# Designing a minibinder for a Thermosporothrix acetyltransferase

Our target was a GNAT-family acetyltransferase from Thermosporothrix: MGISTVEIRFLAEEDLELVTKRFPFGGPAKHAQRLQWQRNDSALYLLAWLEGEPVGHLLIQWHGAQSVPFYTGCPDIEDFFVAYGMRSQGIGSLLLAQAEEQARQRGYSAIGLSVATRNERAQALYKRLGYRQWGPGPYLLKGTYVDALGKRQFWQDECLYLIRTLD

We began with this 70-residue binder: EYDLDDKYDLEDAVVETVDEYFPDFLYYPVEDIYITPSPGGKLVLFKEKNGNYLVVYVSDDESYAYLLEN

Here is the predicted structure of the unmutated complex.
Amino acid sequence: MGISTVEIRFLAEEDLELVTKRFPFGGPAKHAQRLQWQRNDSALYLLAWLEGEPVGHLLIQWHGAQSVPFYTGCPDIEDFFVAYGMRSQGIGSLLLAQAEEQARQRGYSAIGLSVATRNERAQALYKRLGYRQWGPGPYLLKGTYVDALGKRQFWQDECLYLIRTLD
Amino acid sequence: EYDLDDKYDLEDAVVETVDEYFPDFLYYPVEDIYITPSPGGKLVLFKEKNGNYLVVYVSDDESYAYLLEN
């Protein structure tokens, strides 16, 4: 691992095949849609690269959280992840720092994210990096999926919204 | 090691398994992904446009993958 430089850059069309192979959940349509969102200037999809391999990602939705049940007033960081074997090496902090810089350059005074109340490690990281709880308190993030038997199933997670002031 | 109830850990476990069994698998034909509990772990199905599936089982003890033709 050593001095290997982690490169943070946004998704390019040439990256789609490799990124889909490394992060297959959501299928190829997920990454292709994010590329479209970048082209339409509604989002920015950052990838972390180590020696040509994608090792993490983060999506910024410029117009804010769509799944949070209250108005946040700032861009939303979504789908933040660092590959299992690469954690504790600062890659997550690099992704967040780049997201914050991109938001700052676009004139935003804050950036925010949802974090599960059960995810103590992520909460500790965010608080260490200056994120603070914001809004009316815990809320449920909910979703659905279709299982192998064709039945609609539900998942939910209790979350907090955290915001970091930029500048 | 993996927390299979965390979608990102599950994704990493699935990718590791697919790389072992089908290192050349291309995800571009995949149109849907289904995730369901299975005894001891998770069952993940990648449905291709042609109706075939890549089926992946991951657990603490064992993991495997196979192609299921429609």

The site included the target's Phe23, Pro24 and Phe25 loop, the basic Lys21 and Arg22, and an aromatic patch at Phe81 and Tyr84. The binder met these mainly with its first helix, while its strands also touched Phe25 and Ala148. All structures and binding outcomes here were computed, not measured.

## D12E

Our first change, D12E, gave a better predicted interface than the starting design. This helix residue lost its salt bridge to target Arg22, kept its contacts with Phe81 and Tyr84, and added Ala83. Binder Asp19 picked up Arg22. Glutamate's extra reach probably suited the patch, and this became the running best.

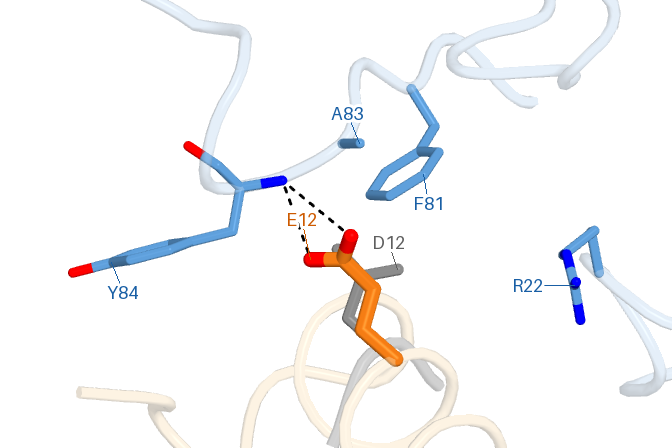
D12E beside target Arg22, Phe81, Ala83 and Tyr84, with the old side chain gray, the new one orange and target residues blue. The close-ups each come from a single predicted structure, whose polar contacts are dashed; the text follows the consensus of the predictions, so the two can differ.

## E1Q/E11A/L45F

The binder with E1Q/E11A/L45F was expected to bind far less avidly than the running best. It could not be placed reliably. Alanine removed the Glu11 side chain, which had hydrogen-bonded to target Phe25's backbone, but any of the three changes could have contributed.

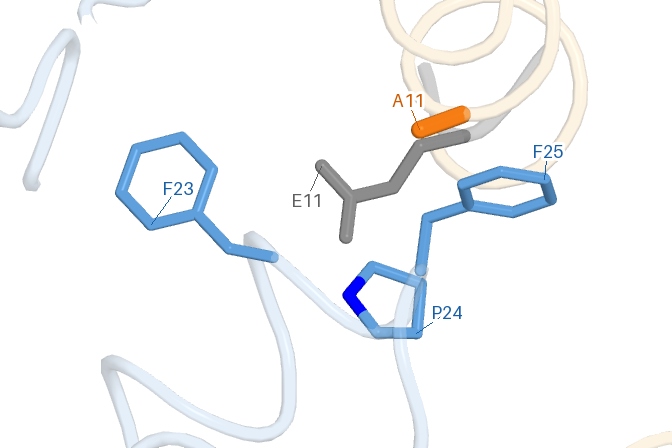
E11A beside target Phe23, Pro24 and Phe25.

## E11F

Variant E11F behaved in the model as a severely compromised binder, with no dependable pose. Glu11 had lain against target Phe23, Pro24 and Phe25. A phenyl ring is bulkier and cannot replace its hydrogen bond, so that loop apparently needed more than a greasy partner.

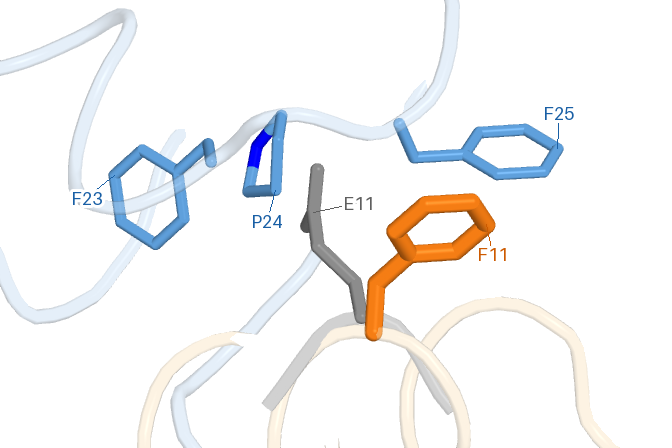
E11F beside target Phe23, Pro24 and Phe25.

## Y28M

With Y28M in place, the binder was predicted to outbind the running best. Tyrosine in this binder loop had only grazed target Pro28, whereas methionine settled against Leu16, Glu17, Thr20 and Pro28. Its flexible chain probably followed the surface better than a rigid ring. The change was kept.

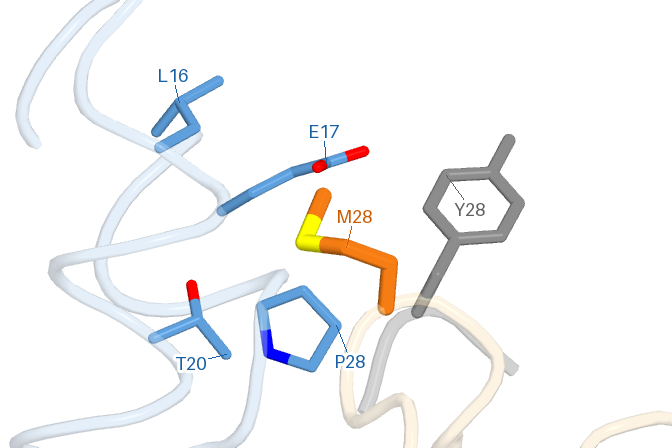
Y28M beside target Leu16, Glu17, Thr20 and Pro28.

## K7M

The binder with K7M outbound the running best in the prediction. Lysine had scarcely reached target Phe25 and Asp79, while methionine rested on Phe25, plausibly giving that ring a better nonpolar partner. Although binder Asp9 lost its salt bridge to target Arg87, this helix change carried forward.

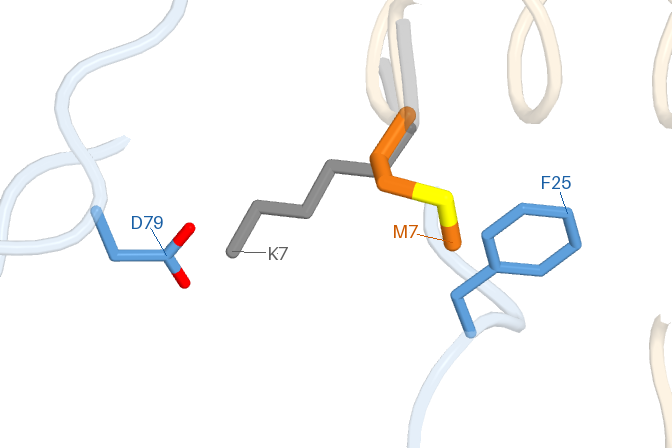
K7M beside target Phe25 and Asp79.

## M28L

The computed interface for M28L was worse than that of the running best. Leucine kept target Glu17 but lost Leu16, Thr20 and Pro28, although binder Leu26 also gained Glu17. Both side chains are hydrophobic, so methionine's longer, unbranched shape probably mattered.

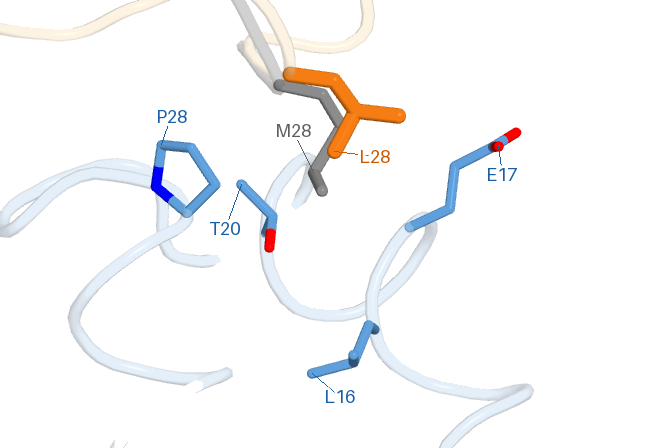
M28L beside target Leu16, Glu17, Thr20 and Pro28.

## E1Q

The E1Q binder was expected to bind much less avidly than the running best. No trustworthy pose emerged. The terminal Glu1 had merely brushed target Tyr84, so its contacts did not explain the drop.

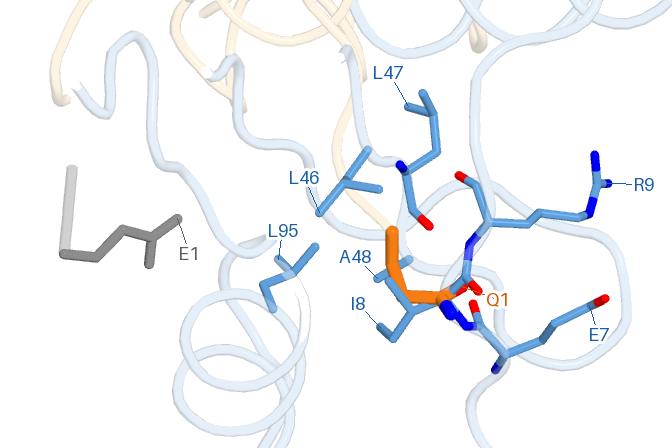
E1Q laid onto the earlier pose, with target residues including Glu7, Arg9 and Leu46.

## Y34E

Variant Y34E was modelled as a badly compromised binder. From the first strand, tyrosine had covered target Val146, Asp147 and Ala148, but glutamate made no lasting contact. Losing the ring probably hurt, and Asp147 may have repelled the new charge. Binder Glu12 also lost a salt bridge it had regained with target Arg22.

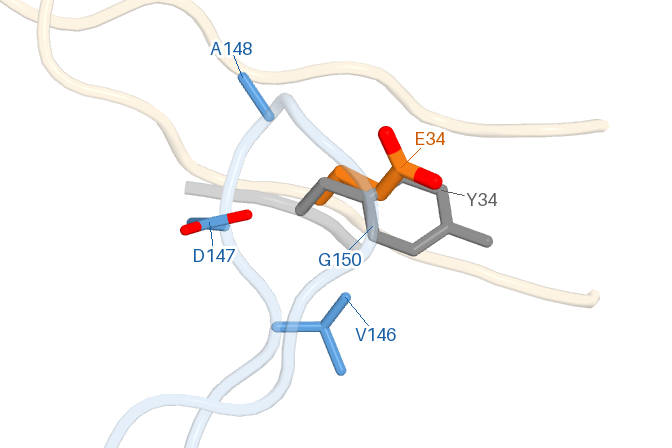
Y34E beside target Val146, Asp147, Ala148 and Gly150.

## Y34L

With Y34L in place, the binder was predicted to underperform the running best. Leucine retained only target Ala148, while one salt bridge formed and another broke elsewhere. The penalty was milder than glutamate's, suggesting that a smaller hydrophobic group partly replaced the broad ring.

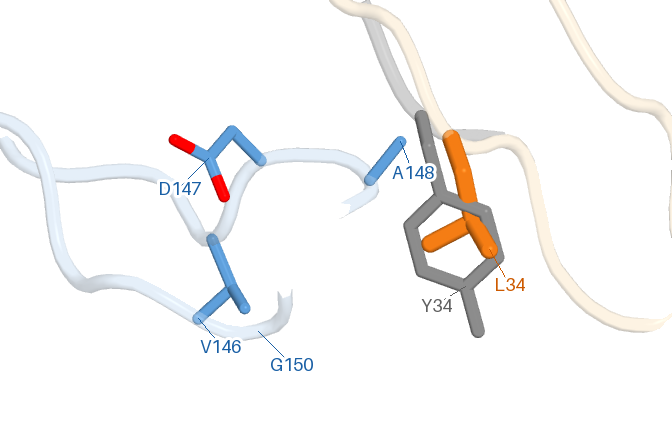
Y34L beside target Val146, Asp147, Ala148 and Gly150.

## L45I

The binder with L45I fell far below the running best in predicted binding. Neither side chain at this second-strand position held a target contact. However, binder Met28 lost target Leu16 and Glu17, and binder Asp19 lost target Lys21. Despite new contacts elsewhere, this suggested an unfavorable shift in seating.

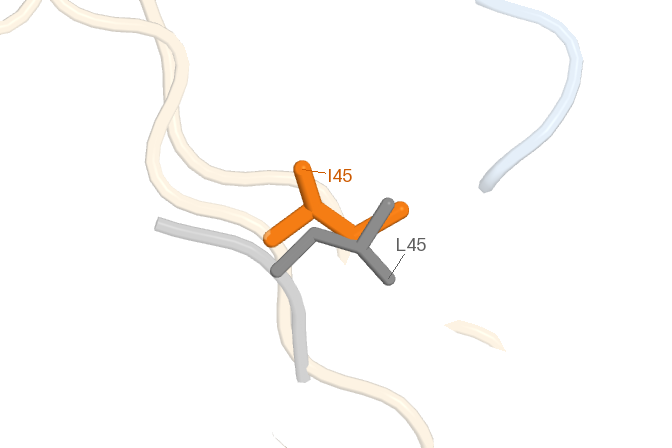
L45I, with no target residue close enough to draw.

## Y2W/E12Y/D19Y

The modelled interface for Y2W/E12Y/D19Y was far worse than that of the running best, with no reliable placement. Two acids that had paired with target Arg22 and Lys21 became aromatic, and the ring beside target Tyr84 grew. Lost charge or added bulk could have been responsible.

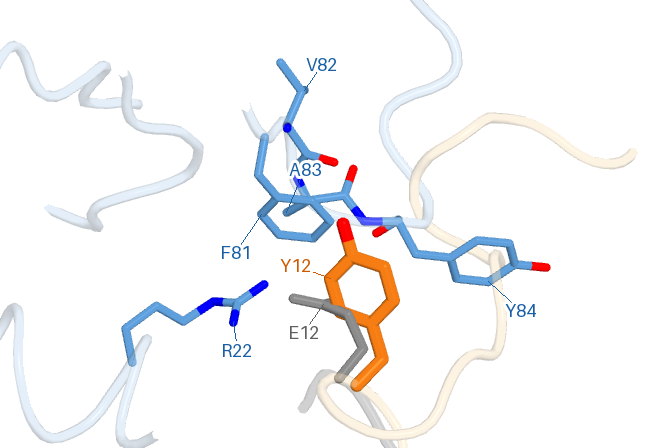
E12Y laid onto the earlier pose, with target Arg22, Phe81, Ala83 and Tyr84.

## E1A

The E1A binder was expected to bind far less avidly than the running best. Like glutamine, alanine removed a negative charge and left the pose uncertain. Again, Glu1's glancing contact with target Tyr84 offered little explanation.

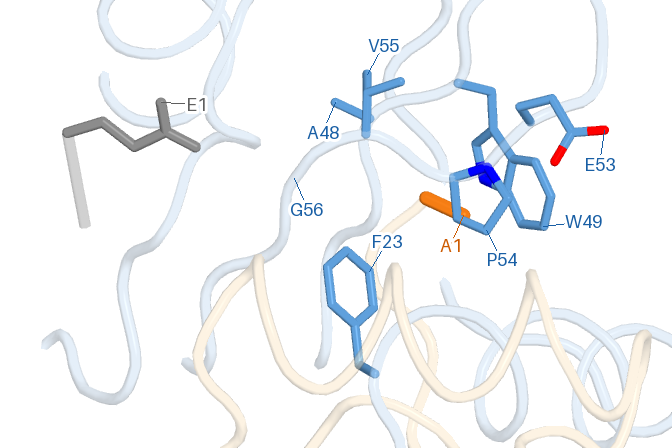
E1A laid onto the earlier pose, with target residues including Phe23, Trp49 and Glu53.

## D9K/Y27F/L67E

Variant D9K/Y27F/L67E behaved computationally as an improved binder. Lys9 in the helix gained target Tyr84, Phe27 kept tyrosine's contacts with target Thr20, Lys21 and Pro24, and Glu67 stayed off the interface.

Elsewhere, binder Tyr2 left target Tyr84 for Tyr145 and a backbone hydrogen bond with Gln156, and binder Asp3 paired with target Arg118. These gains may have outweighed salt bridges lost by binder Glu12 and Asp19. No single change could be credited, and all three carried forward.

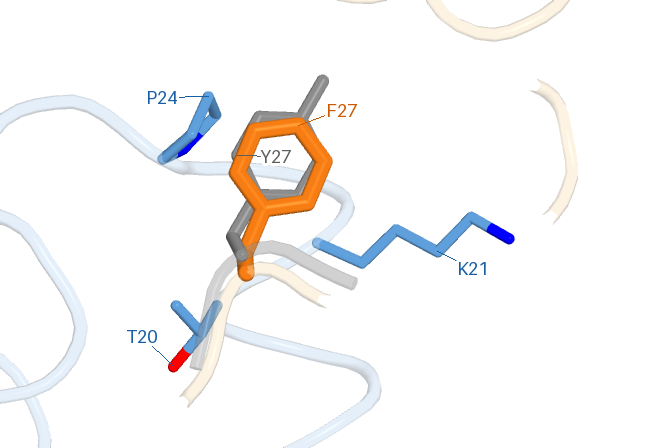
Y27F beside target Thr20, Lys21 and Pro24.

## D5E/D19S/F27H

With D5E/D19S/F27H in place, the binder was predicted to trail the running best badly. Glu5 gained a salt bridge to target Arg87, but Ser19 lost the one to Arg22. His27 only skimmed target Lys21, where phenylalanine had also covered Thr20 and Pro24. Together, the losses probably outweighed the gains.

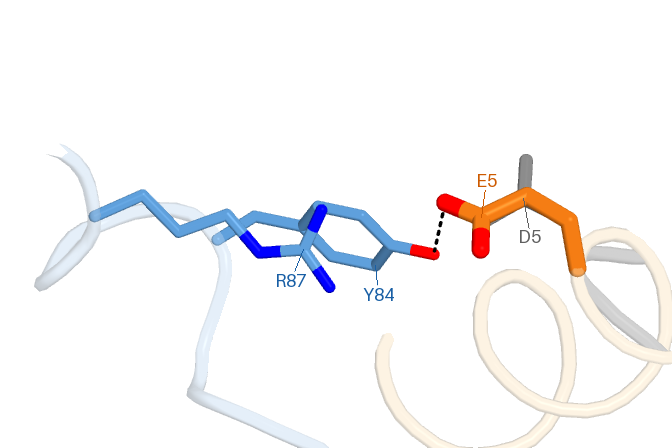
D5E beside target Tyr84 and Arg87.

## E1Q/L26V/P29N

The binder with E1Q/L26V/P29N roughly matched the running best in predicted binding and was not kept. Gln1 touched target Gln156, while binder loop positions 26 and 29 still made little or no contact. E1Q was tolerated here, perhaps because the binder's N-terminus had moved, or because of the accompanying changes.

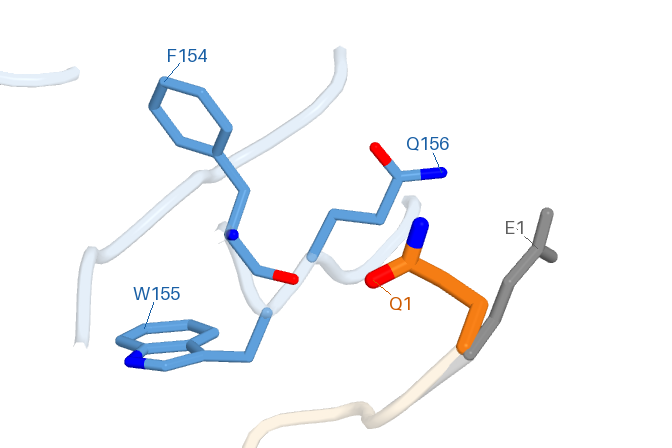
E1Q beside target Phe154, Trp155 and Gln156.

## L45I again

The predicted interface for L45I was now about equal to that of the running best, which stayed in place. Neither side chain engaged the target, and no other contacts shifted. The earlier penalty therefore seemed to depend on the surrounding sequence.

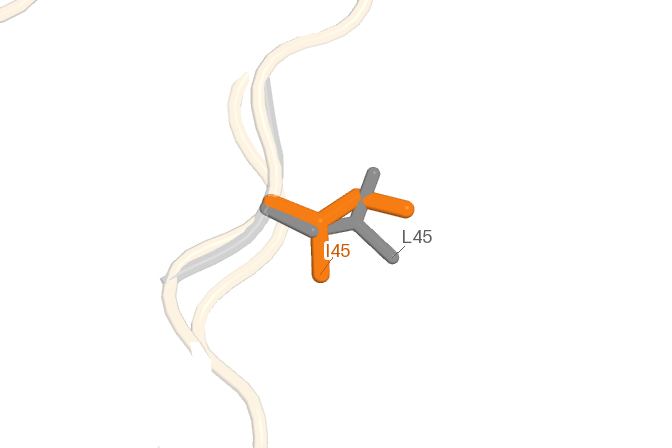
L45I, with no target residue near enough to show.

## D3E/F27K/Y34H

The D3E/F27K/Y34H binder was expected to bind much less avidly than the running best, and it found no convincing pose. The changes altered the acid paired with target Arg118 and the rings against target Pro24 and Val146, so the cause could not be isolated.

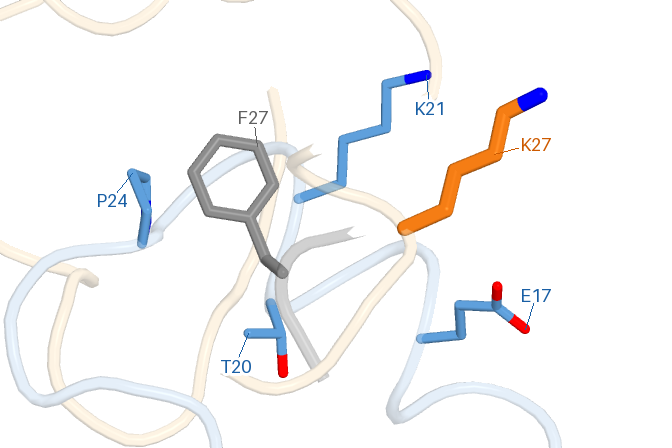
F27K laid onto the earlier pose, with target Glu17, Thr20, Lys21 and Pro24.

## Y2F

Variant Y2F was modelled as a greatly weakened binder. Phenylalanine kept target Tyr145 and the backbone bond to Gln156 but lost Trp155. Binder Met7 also lost target Tyr145 and Trp155, and binder Tyr8 lost target Tyr84. The hydroxyl may have helped position this whole cluster.

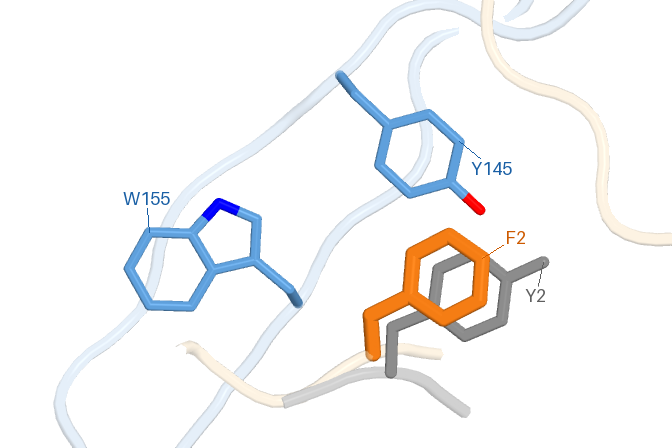
Y2F beside target Tyr145 and Trp155.

## D12E/Y28M/K7M/D9K/Y27F/L67E

The best design combined these six changes and was predicted to bind far better than the start: EYDLDDMYKLEEAVVETVDEYFPDFLFMPVEDIYITPSPGGKLVLFKEKNGNYLVVYVSDDESYAYELEN

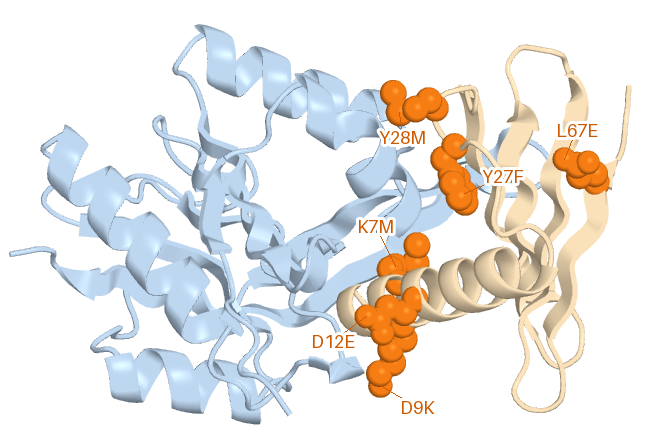
The final complex, with the target pale blue, the binder pale orange and changed side chains as orange spheres.

So what did this target want? The predictions favored nonpolar cover for target Phe25 and Pro24, supplied by binder residues including Met7, Leu10, Val14, Ile33, Ile35, Val44 and Phe46. They favored glutamates at binder positions 11 and 12, which hydrogen-bonded to the target backbone at Phe25 and Tyr84.

Around that center, they favored flexible methionine at binder position 28, a six-membered aromatic ring at 27, and tyrosines at 2 and 34, facing target Trp155 and Val146 respectively. They argued against phenylalanine at 2 or 11, leucine at 28, and leucine or glutamate at 34. Polar replacements at 27 and loss of Asp19 fared poorly too, though only tested in combinations. Finally, they counseled care at binder positions 1 and 45, where a change with little direct contact could be costly in one background and tolerated in another.